Editing a nanobody against a Methylobacterium DUF6883 protein

The target is a DUF6883 domain-containing protein from Methylobacterium brachiatum, and its sequence may represent just one domain.

Target sequence: MPYGLWPAGFEVDRRKICLYLLNSNHPRGAAKAKFFIGVGFHPDEVWHLQDALCGHAVMANYRGITVAPFGLRYLFEGPFATPRGGMRKLRSVWQRDTENAGAAKFVTAIPL

The binder is a nanobody (VHH), numbered sequentially along its chain rather than by an antibody scheme.

Starting binder: EVQLVESGGGLVQAGGSLRLSCVASGITLRGRSLAWYRQPPGNERDWVATIYETRARYADSVKGRFTVSRDNAKNTLYLQMNSLEPEDTATYYCWDFRGQIWGQGTLVTVSS

This is the structural model for those sequences.
Amino acid sequence: MPYGLWPAGFEVDRRKICLYLLNSNHPRGAAKAKFFIGVGFHPDEVWHLQDALCGHAVMANYRGITVAPFGLRYLFEGPFATPRGGMRKLRSVWQRDTENAGAAKFVTAIPL
Amino acid sequence: EVQLVESGGGLVQAGGSLRLSCVASGITLRGRSLAWYRQPPGNERDWVATIYETRARYADSVKGRFTVSRDNAKNTLYLQMNSLEPEDTATYYCWDFRGQIWGQGTLVTVSS
């Protein structure tokens, strides 16, 4: 990791959880909702998935940075603990915007 | 270095009670999603309970008998176990979803 490129932290917008990742009716996210609900995350308790996703964005899982039009995208792949007891392999993507150079914000997650 | 240290396990007769503690160092537990898991001898780890702030969820097998709680001033997570059954025999672990780290565990043995 080049010096100064690691973000100040990792944040997940609650709307990404409740409107997308745990929303079985989302037009493009229903398969992801089936996965996350199936491994024990509950739509009424968004904070558990927020914390689990933030915990996935660690150096041990780091795979690279790409330059995006409005900042940097960070790629992570590795183990992800679920409430039903299983460790699952996940890819997560985060973006640190140039205009808000502090925390990286969650973009998406892909079960692997 | 981040550490989670469980304690309070031991040998107890069926119907008895124990309180487990998990003390964290290197992180502040306030505002985090935390959980208890257990691993029965020769089996996989099973989810027991999850807590965020004061909101808790429990596995069906422990509902009404176990209570998870936290003391942010002591940076400690608790599991109060009442009406213990031989099937509760396991090594108990605390889990920080954000830190994705296990403690060493504390053994609970429930004799008939």

The target's site centres on a helical stretch bearing W47, H48, D51, A52, C54 and G55. Around it lie loop residues G40, H42, E45 and V58, and a strand-and-loop segment from A81 to M87.

All structures and changes in binding here are computed, not measured. Each mutant is made from, and compared with, the parent sequence, meaning the best design so far. Edits always refer to the binder.

1. True or false: Y52G+E53G+R57F would boost the binder's predicted affinity for the target. Prediction: True, affinity goes up by a large margin, and this mutant becomes the parent sequence. In CDR2, Y52 rests against target W47 and E53 has no steady partner, while the glycines replacing them only graze the target. R57 bonds to target H42 and E45, whereas F57 lies against target G40, P83 and R84. In the binder's framework, Y37 loses its hydrogen bond to target T82, and W47 shifts from target P83 to G85. Binder T50 gains a hydrogen bond to the target's P83 backbone. A slimmer CDR2 may let the loop settle with its new ring against the proline, but no edit can be credited alone.

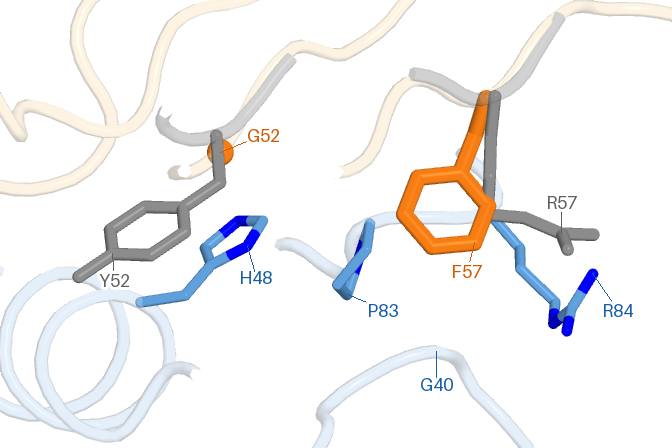
R57F and Y52G near target G40, H48, P83 and R84, with the old binder laid onto the new pose, old side chains gray, new ones orange and target residues blue. Throughout, dashed lines are the polar contacts of just the one model drawn; a bond that most other predictions lack is treated as absent in the text.

2. Does the S33P+G52F+R55Q mutant lose or gain predicted affinity relative to the parent sequence? Prediction: It loses a great deal of affinity. The mutant cannot be placed reliably, so explanations rest on the parent's contacts. There, S33 in CDR1 hydrogen-bonds to target D51 through both side chain and backbone, and proline has neither a hydroxyl nor a backbone NH. Binder R55 bonds to target H42 and forms a salt bridge with E45, which neutral glutamine cannot reproduce. Phenylalanine may also crowd the space around binder G52.

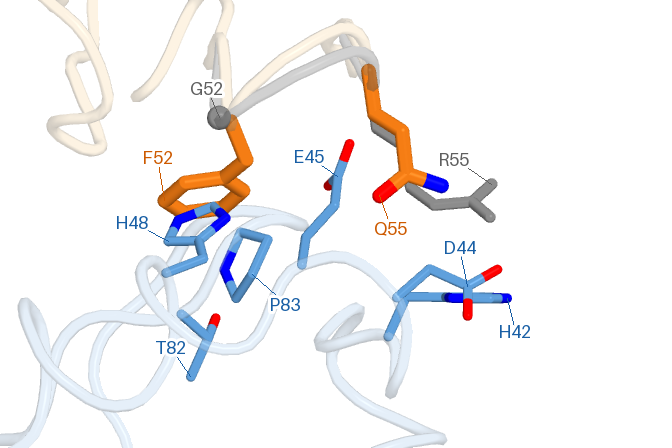
G52F and R55Q laid onto the parent's pose, near target H42, E45, H48 and P83.

3. Is predicted binding preserved, improved or reduced following G52Y+F97L+R98L? Prediction: Greatly reduced, with no trustworthy model of the complex. In the parent's CDR3, F97 nestles among target H48, D51, A52, A81 and T82, and R98 forms a salt bridge with target D51. Leucine offers neither the broad ring nor the charge. Those losses, or the bulk restored at binder position 52, could account for the drop.

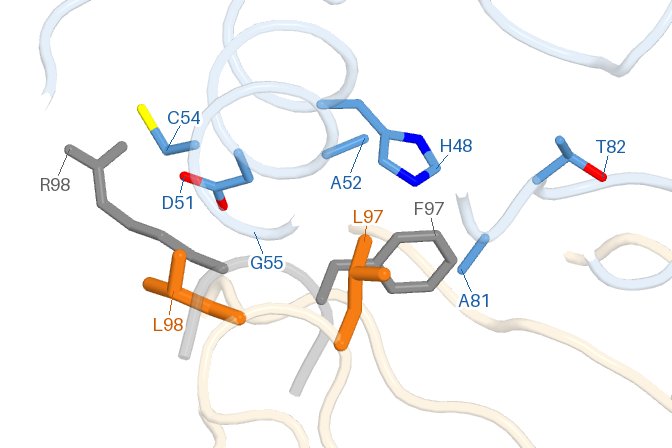
F97L and R98L beside target H48, D51, A52, C54 and A81.

4. Suppose F97Y+Q100N is introduced. What happens to predicted binding? Prediction: Binding stays about where it is, and the parent sequence is kept. Binder Y97 retains the phenylalanine's contacts and adds a hydrogen bond to the target's T82 backbone. Where binder Q100 simply touches target G55, N100 also bonds to its backbone and reaches target V58. Binder R98 gains a backbone bond to target G55, while binder F57 loses touch with target G40. Extra hydrogen bonds need not add up to a better design.

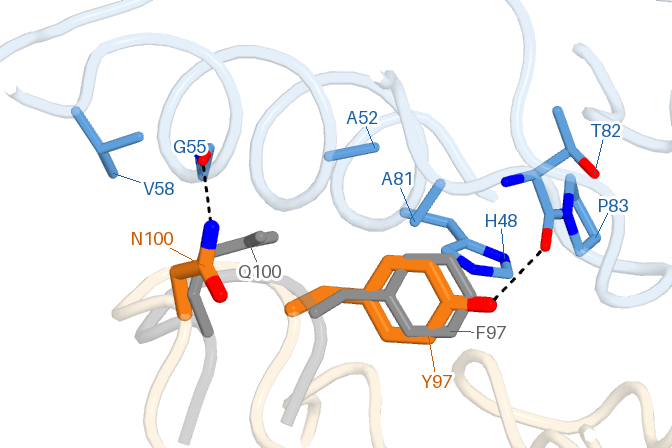
F97Y and Q100N near target H48, G55, V58 and T82.

5. If the binder carried G52Y+T54E+F57R, would its predicted binding get stronger? Prediction: No, it would weaken sharply, and its position on the target becomes uncertain. The parent's T54 hydrogen-bonds to target E45, so a glutamate here would probably face a like charge. The other edits reverse much of the first mutant, refilling binder position 52 and removing the ring that lies against target P83.

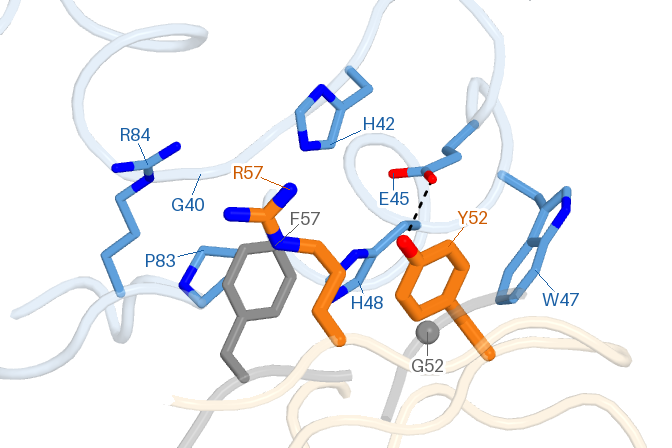
F57R and G52Y near target G40, H42, E45, W47 and P83.

6. Is S33Y+R98N likely to strengthen predicted binding? Prediction: No, it probably weakens it severely, and no dependable complex emerges. Both edits change residues that hold target D51. Tyrosine is likely too long to put its hydroxyl where binder S33 does, and asparagine lacks the reach and positive charge of binder R98.

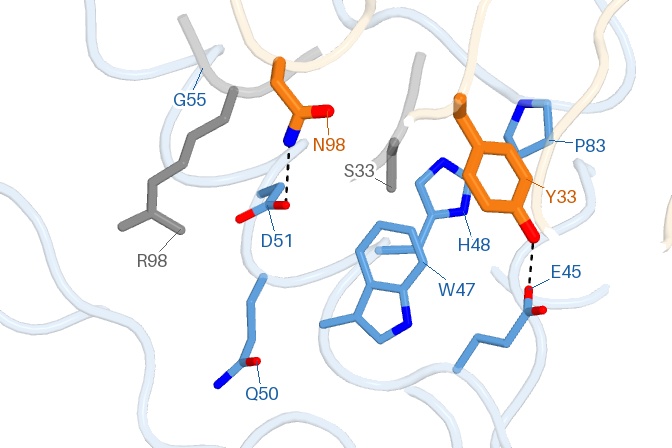
S33Y and R98N near target W47, H48, D51 and G55.

7. True or false: G52Y+R55Y+F57R would raise predicted affinity. Prediction: False; affinity falls steeply, and the binding mode is unresolved. Tyrosine cannot replace binder R55's salt bridge to target E45, and binder F57's contacts with target G40, P83 and R84 are put at risk. This mutant shares G52Y+F57R with the fifth, so that pair may be a common cause.

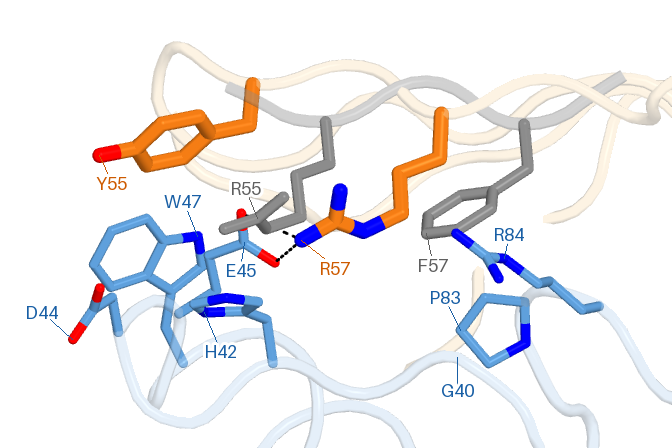
F57R and R55Y near target G40, H42, E45, P83 and R84.

8. Relative to the parent sequence, does Q100N lose or gain predicted affinity? Prediction: It gains affinity, and becomes the new parent sequence. At this end of CDR3, the shorter amide keeps contact with target G55, hydrogen-bonds to its backbone and touches target V58. Binder R98 also gains a backbone bond to target G55. Asparagine seems to have the length this spot needs. Since the fourth mutant differs only by F97Y, that hydroxyl apparently cancels the benefit, perhaps because it is costly to bury.

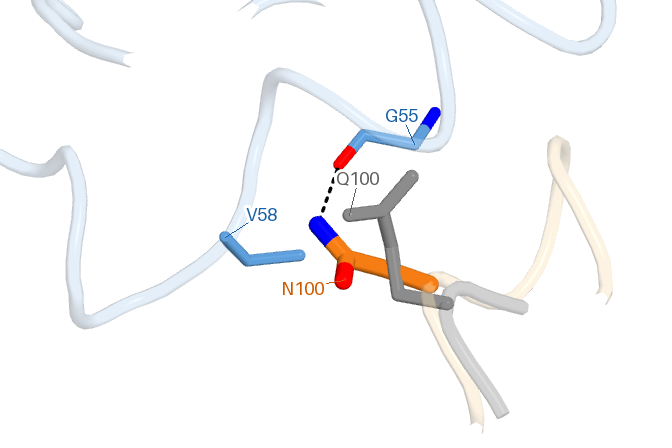
Q100N beside target G55 and V58.

9. Following G52H+F57R+R98K, is predicted binding preserved, improved or reduced? Prediction: Reduced, by a wide margin. Binder H52 leans on target W47, and R57 leaves the P83 region for target H42 and E45. Binder Y37 regains its bond to target T82 and binder T50 loses its bond to target P83, so the interface resembles the starting one. Binder K98 still touches target C54 but loses the D51 salt bridge and the G55 backbone bond, suggesting that positive charge alone may not substitute for arginine.

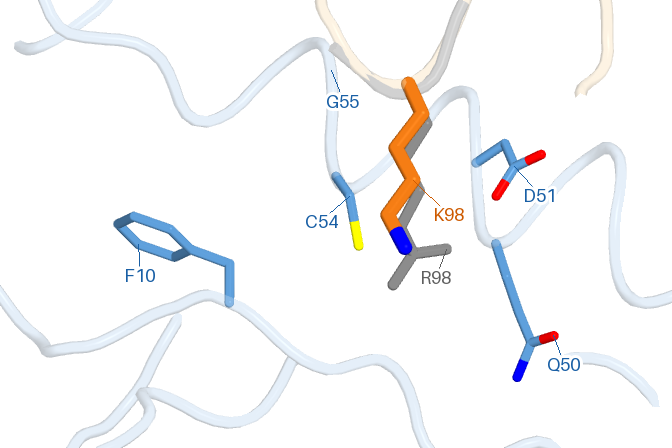
R98K near target Q50, D51, C54 and G55.

10. What happens to predicted binding when R30E+G31Y is introduced? Prediction: Binding increases, and both CDR1 edits are carried forward in the parent sequence. Binder G31 has only a backbone hydrogen bond to target W47, whereas Y31 lays an aromatic ring against it. Binder G52 now makes a backbone bond to that same tryptophan. Position 30 has no steady target contact before or after, so the ring is the likelier contributor, although the edits are not tested separately.

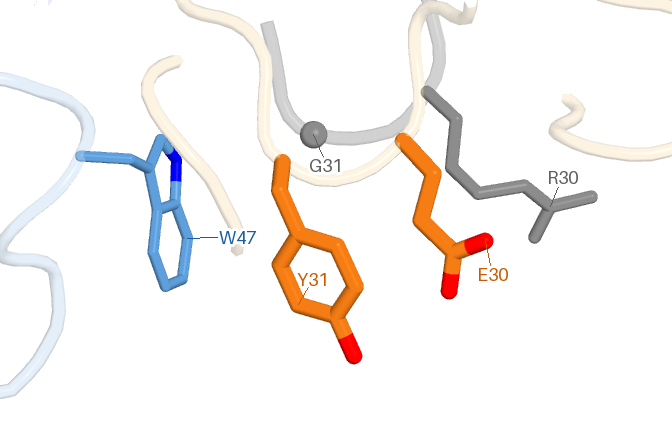
G31Y and R30E with target W47.

11. If the binder carried Y31H+R32L+T54P, would it be predicted to bind more strongly? Prediction: No, it would weaken instead. Binder H31 still meets target W47, and L32, like R32, only brushes the target. Binder P54 touches target E45 but loses the threonine's side-chain and backbone hydrogen bonds to it. Backbone bonds from binder G52 to target W47 and from binder R55 to target E45 also disappear, which suggests that proline disturbs the fit of CDR2.

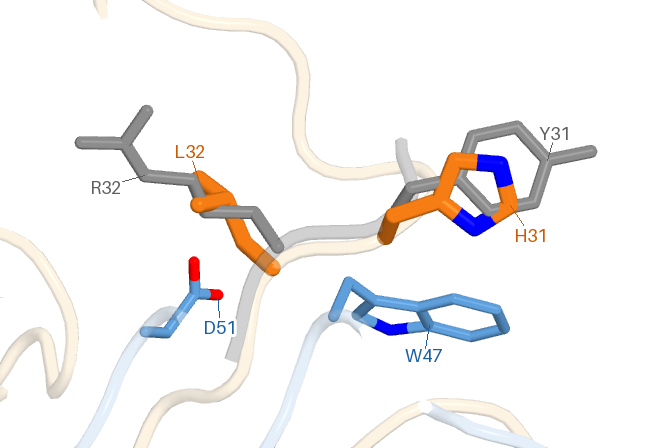
Y31H and R32L near target W47 and D51.

12. Is S33Y+R55Q+N100V likely to strengthen predicted binding? Prediction: No, it probably weakens it greatly. Binder Y33 reaches target H48 and P83 but abandons D51. Binder Q55 loses the arginine's hold on target H42 and E45, and binder V100, with no amide, loses target G55 and V58. New contacts with target P83, G86 and M87 appear elsewhere, but they seem a poor exchange for polar anchors in every CDR.

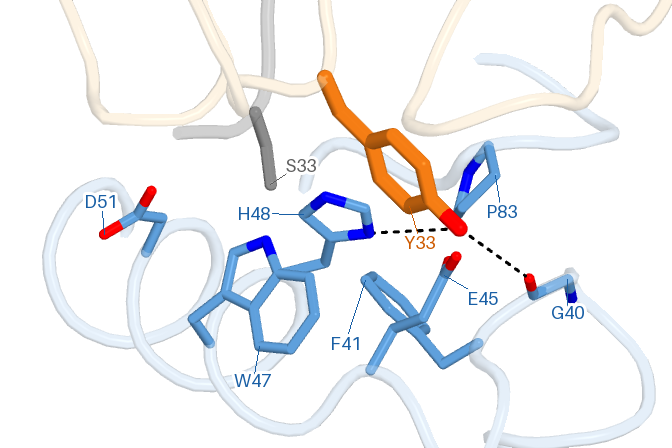
S33Y near target W47, H48, D51 and P83.

13. True or false: Y31F+G53M+R98S would boost predicted affinity. Prediction: False; affinity drops heavily, leaving no convincing placement. Phenylalanine keeps a ring for target W47 and looks the mildest change. Methionine adds bulk where binder G53 skims target E45 and W47, and serine cannot supply binder R98's salt bridge to target D51. Either could be responsible.

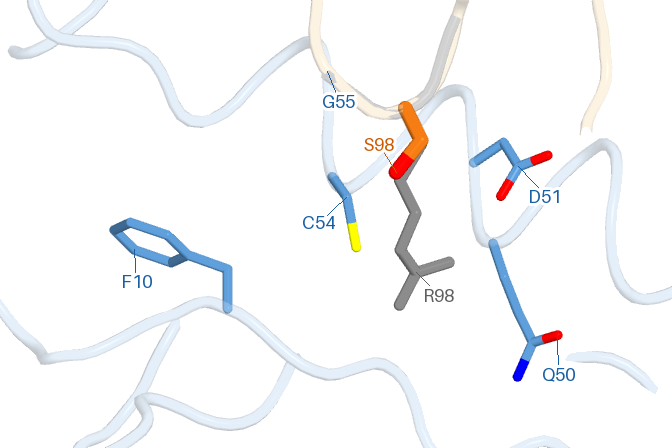
R98S near target Q50, D51, C54 and G55.

14. Does Y31V+R32Y lose or gain predicted affinity against the parent sequence? Prediction: It loses affinity, and the loss is large. Binder V31 only skims target W47, where Y31 sits firmly, and Y32 remains as peripheral as R32. Binder G52 and R55 lose their backbone bonds to target W47 and E45, respectively. Moving the ring along by one residue apparently fails to replace its contact with the tryptophan.

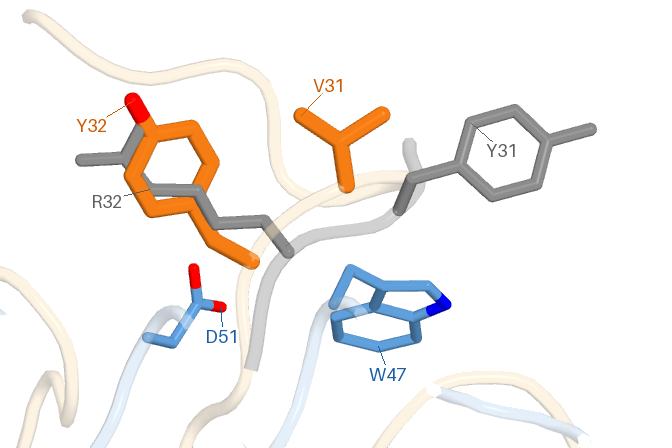
Y31V and R32Y near target W47 and D51.

15. Is predicted binding preserved, improved or reduced with R32F+R55H+R98Y? Prediction: Strongly reduced, and the complex cannot be modelled reliably. Binder R32 has little contact to lose, but R55 and R98 form the salt bridges to target E45 and D51. Mostly neutral histidine and uncharged tyrosine are probably poor partners for those acids.

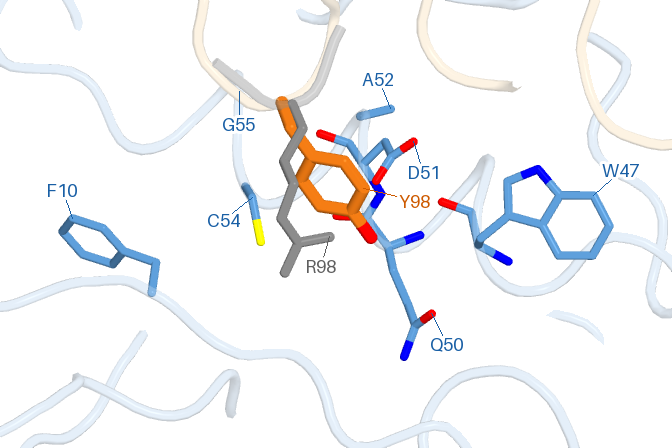
R98Y laid onto the parent's pose, near target W47, D51, C54 and G55.

16. Suppose the binder receives S33R+G53Y+F97L. How does predicted binding respond? Prediction: Binding decreases markedly, with no clear binding mode. Arginine might seem to suit target D51, but it probably overfills the space that binder S33 occupies beside target H48. Tyrosine may crowd binder position 53, and leucine likely covers less of the target's A52 and A81 patch than binder F97 does.

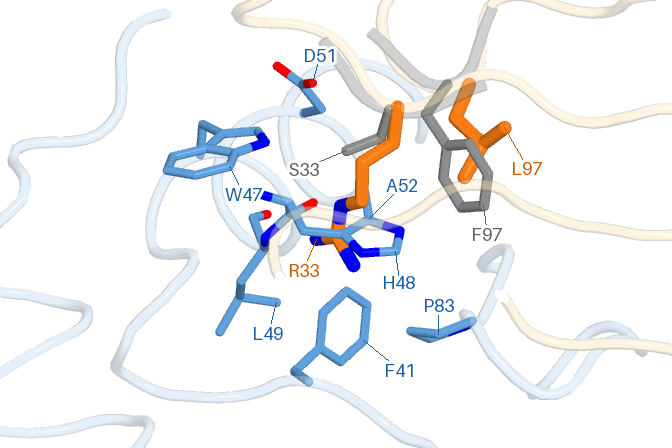
S33R and F97L laid onto the parent's pose, near target W47, H48, D51, A52 and P83.

The best design overall is the tenth mutant, which carries R30E+G31Y+Y52G+E53G+R57F+Q100N relative to the start. Its predicted binding is far better than the starting binder's, and its interface is modelled with confidence.

Final binder: EVQLVESGGGLVQAGGSLRLSCVASGITLEYRSLAWYRQPPGNERDWVATIGGTRAFYADSVKGRFTVSRDNAKNTLYLQMNSLEPEDTATYYCWDFRGNIWGQGTLVTVSS

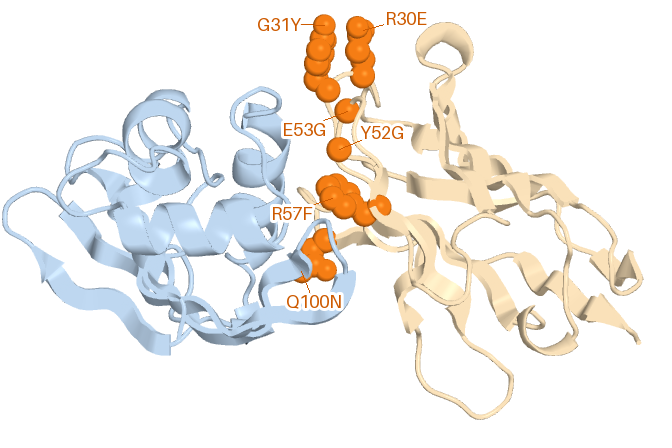
The whole final complex, with the target pale blue, the binder pale orange and side chains that differ from the start as orange spheres.

The predictions favor a binder that holds both of the site's key acids. Target D51 pairs with a small hydrogen-bonding serine at binder position 33 and an arginine at 98. Target E45 pairs with binder T54 and R55, the latter also bonding to target H42.

Around these anchors, the models favor rings: binder Y31 against target W47, binder F57 against target G40, P83 and R84, and binder F97 among target H48, A52 and A81. They also favor glycines at binder positions 52 and 53, and asparagine at 100 to reach the target's G55 backbone. Binder T50, W47 and W95 support the contact along the target's A81 to G85 segment.

The predictions argue against bulk at binder positions 33, 52 and 53, replacing R55 or R98, proline or an acid at 54, losing the rings at 31, 57 or 97, and adding a hydroxyl at 97. Only Q100N is tested alone, so most of these preferences are inferred from combined edits.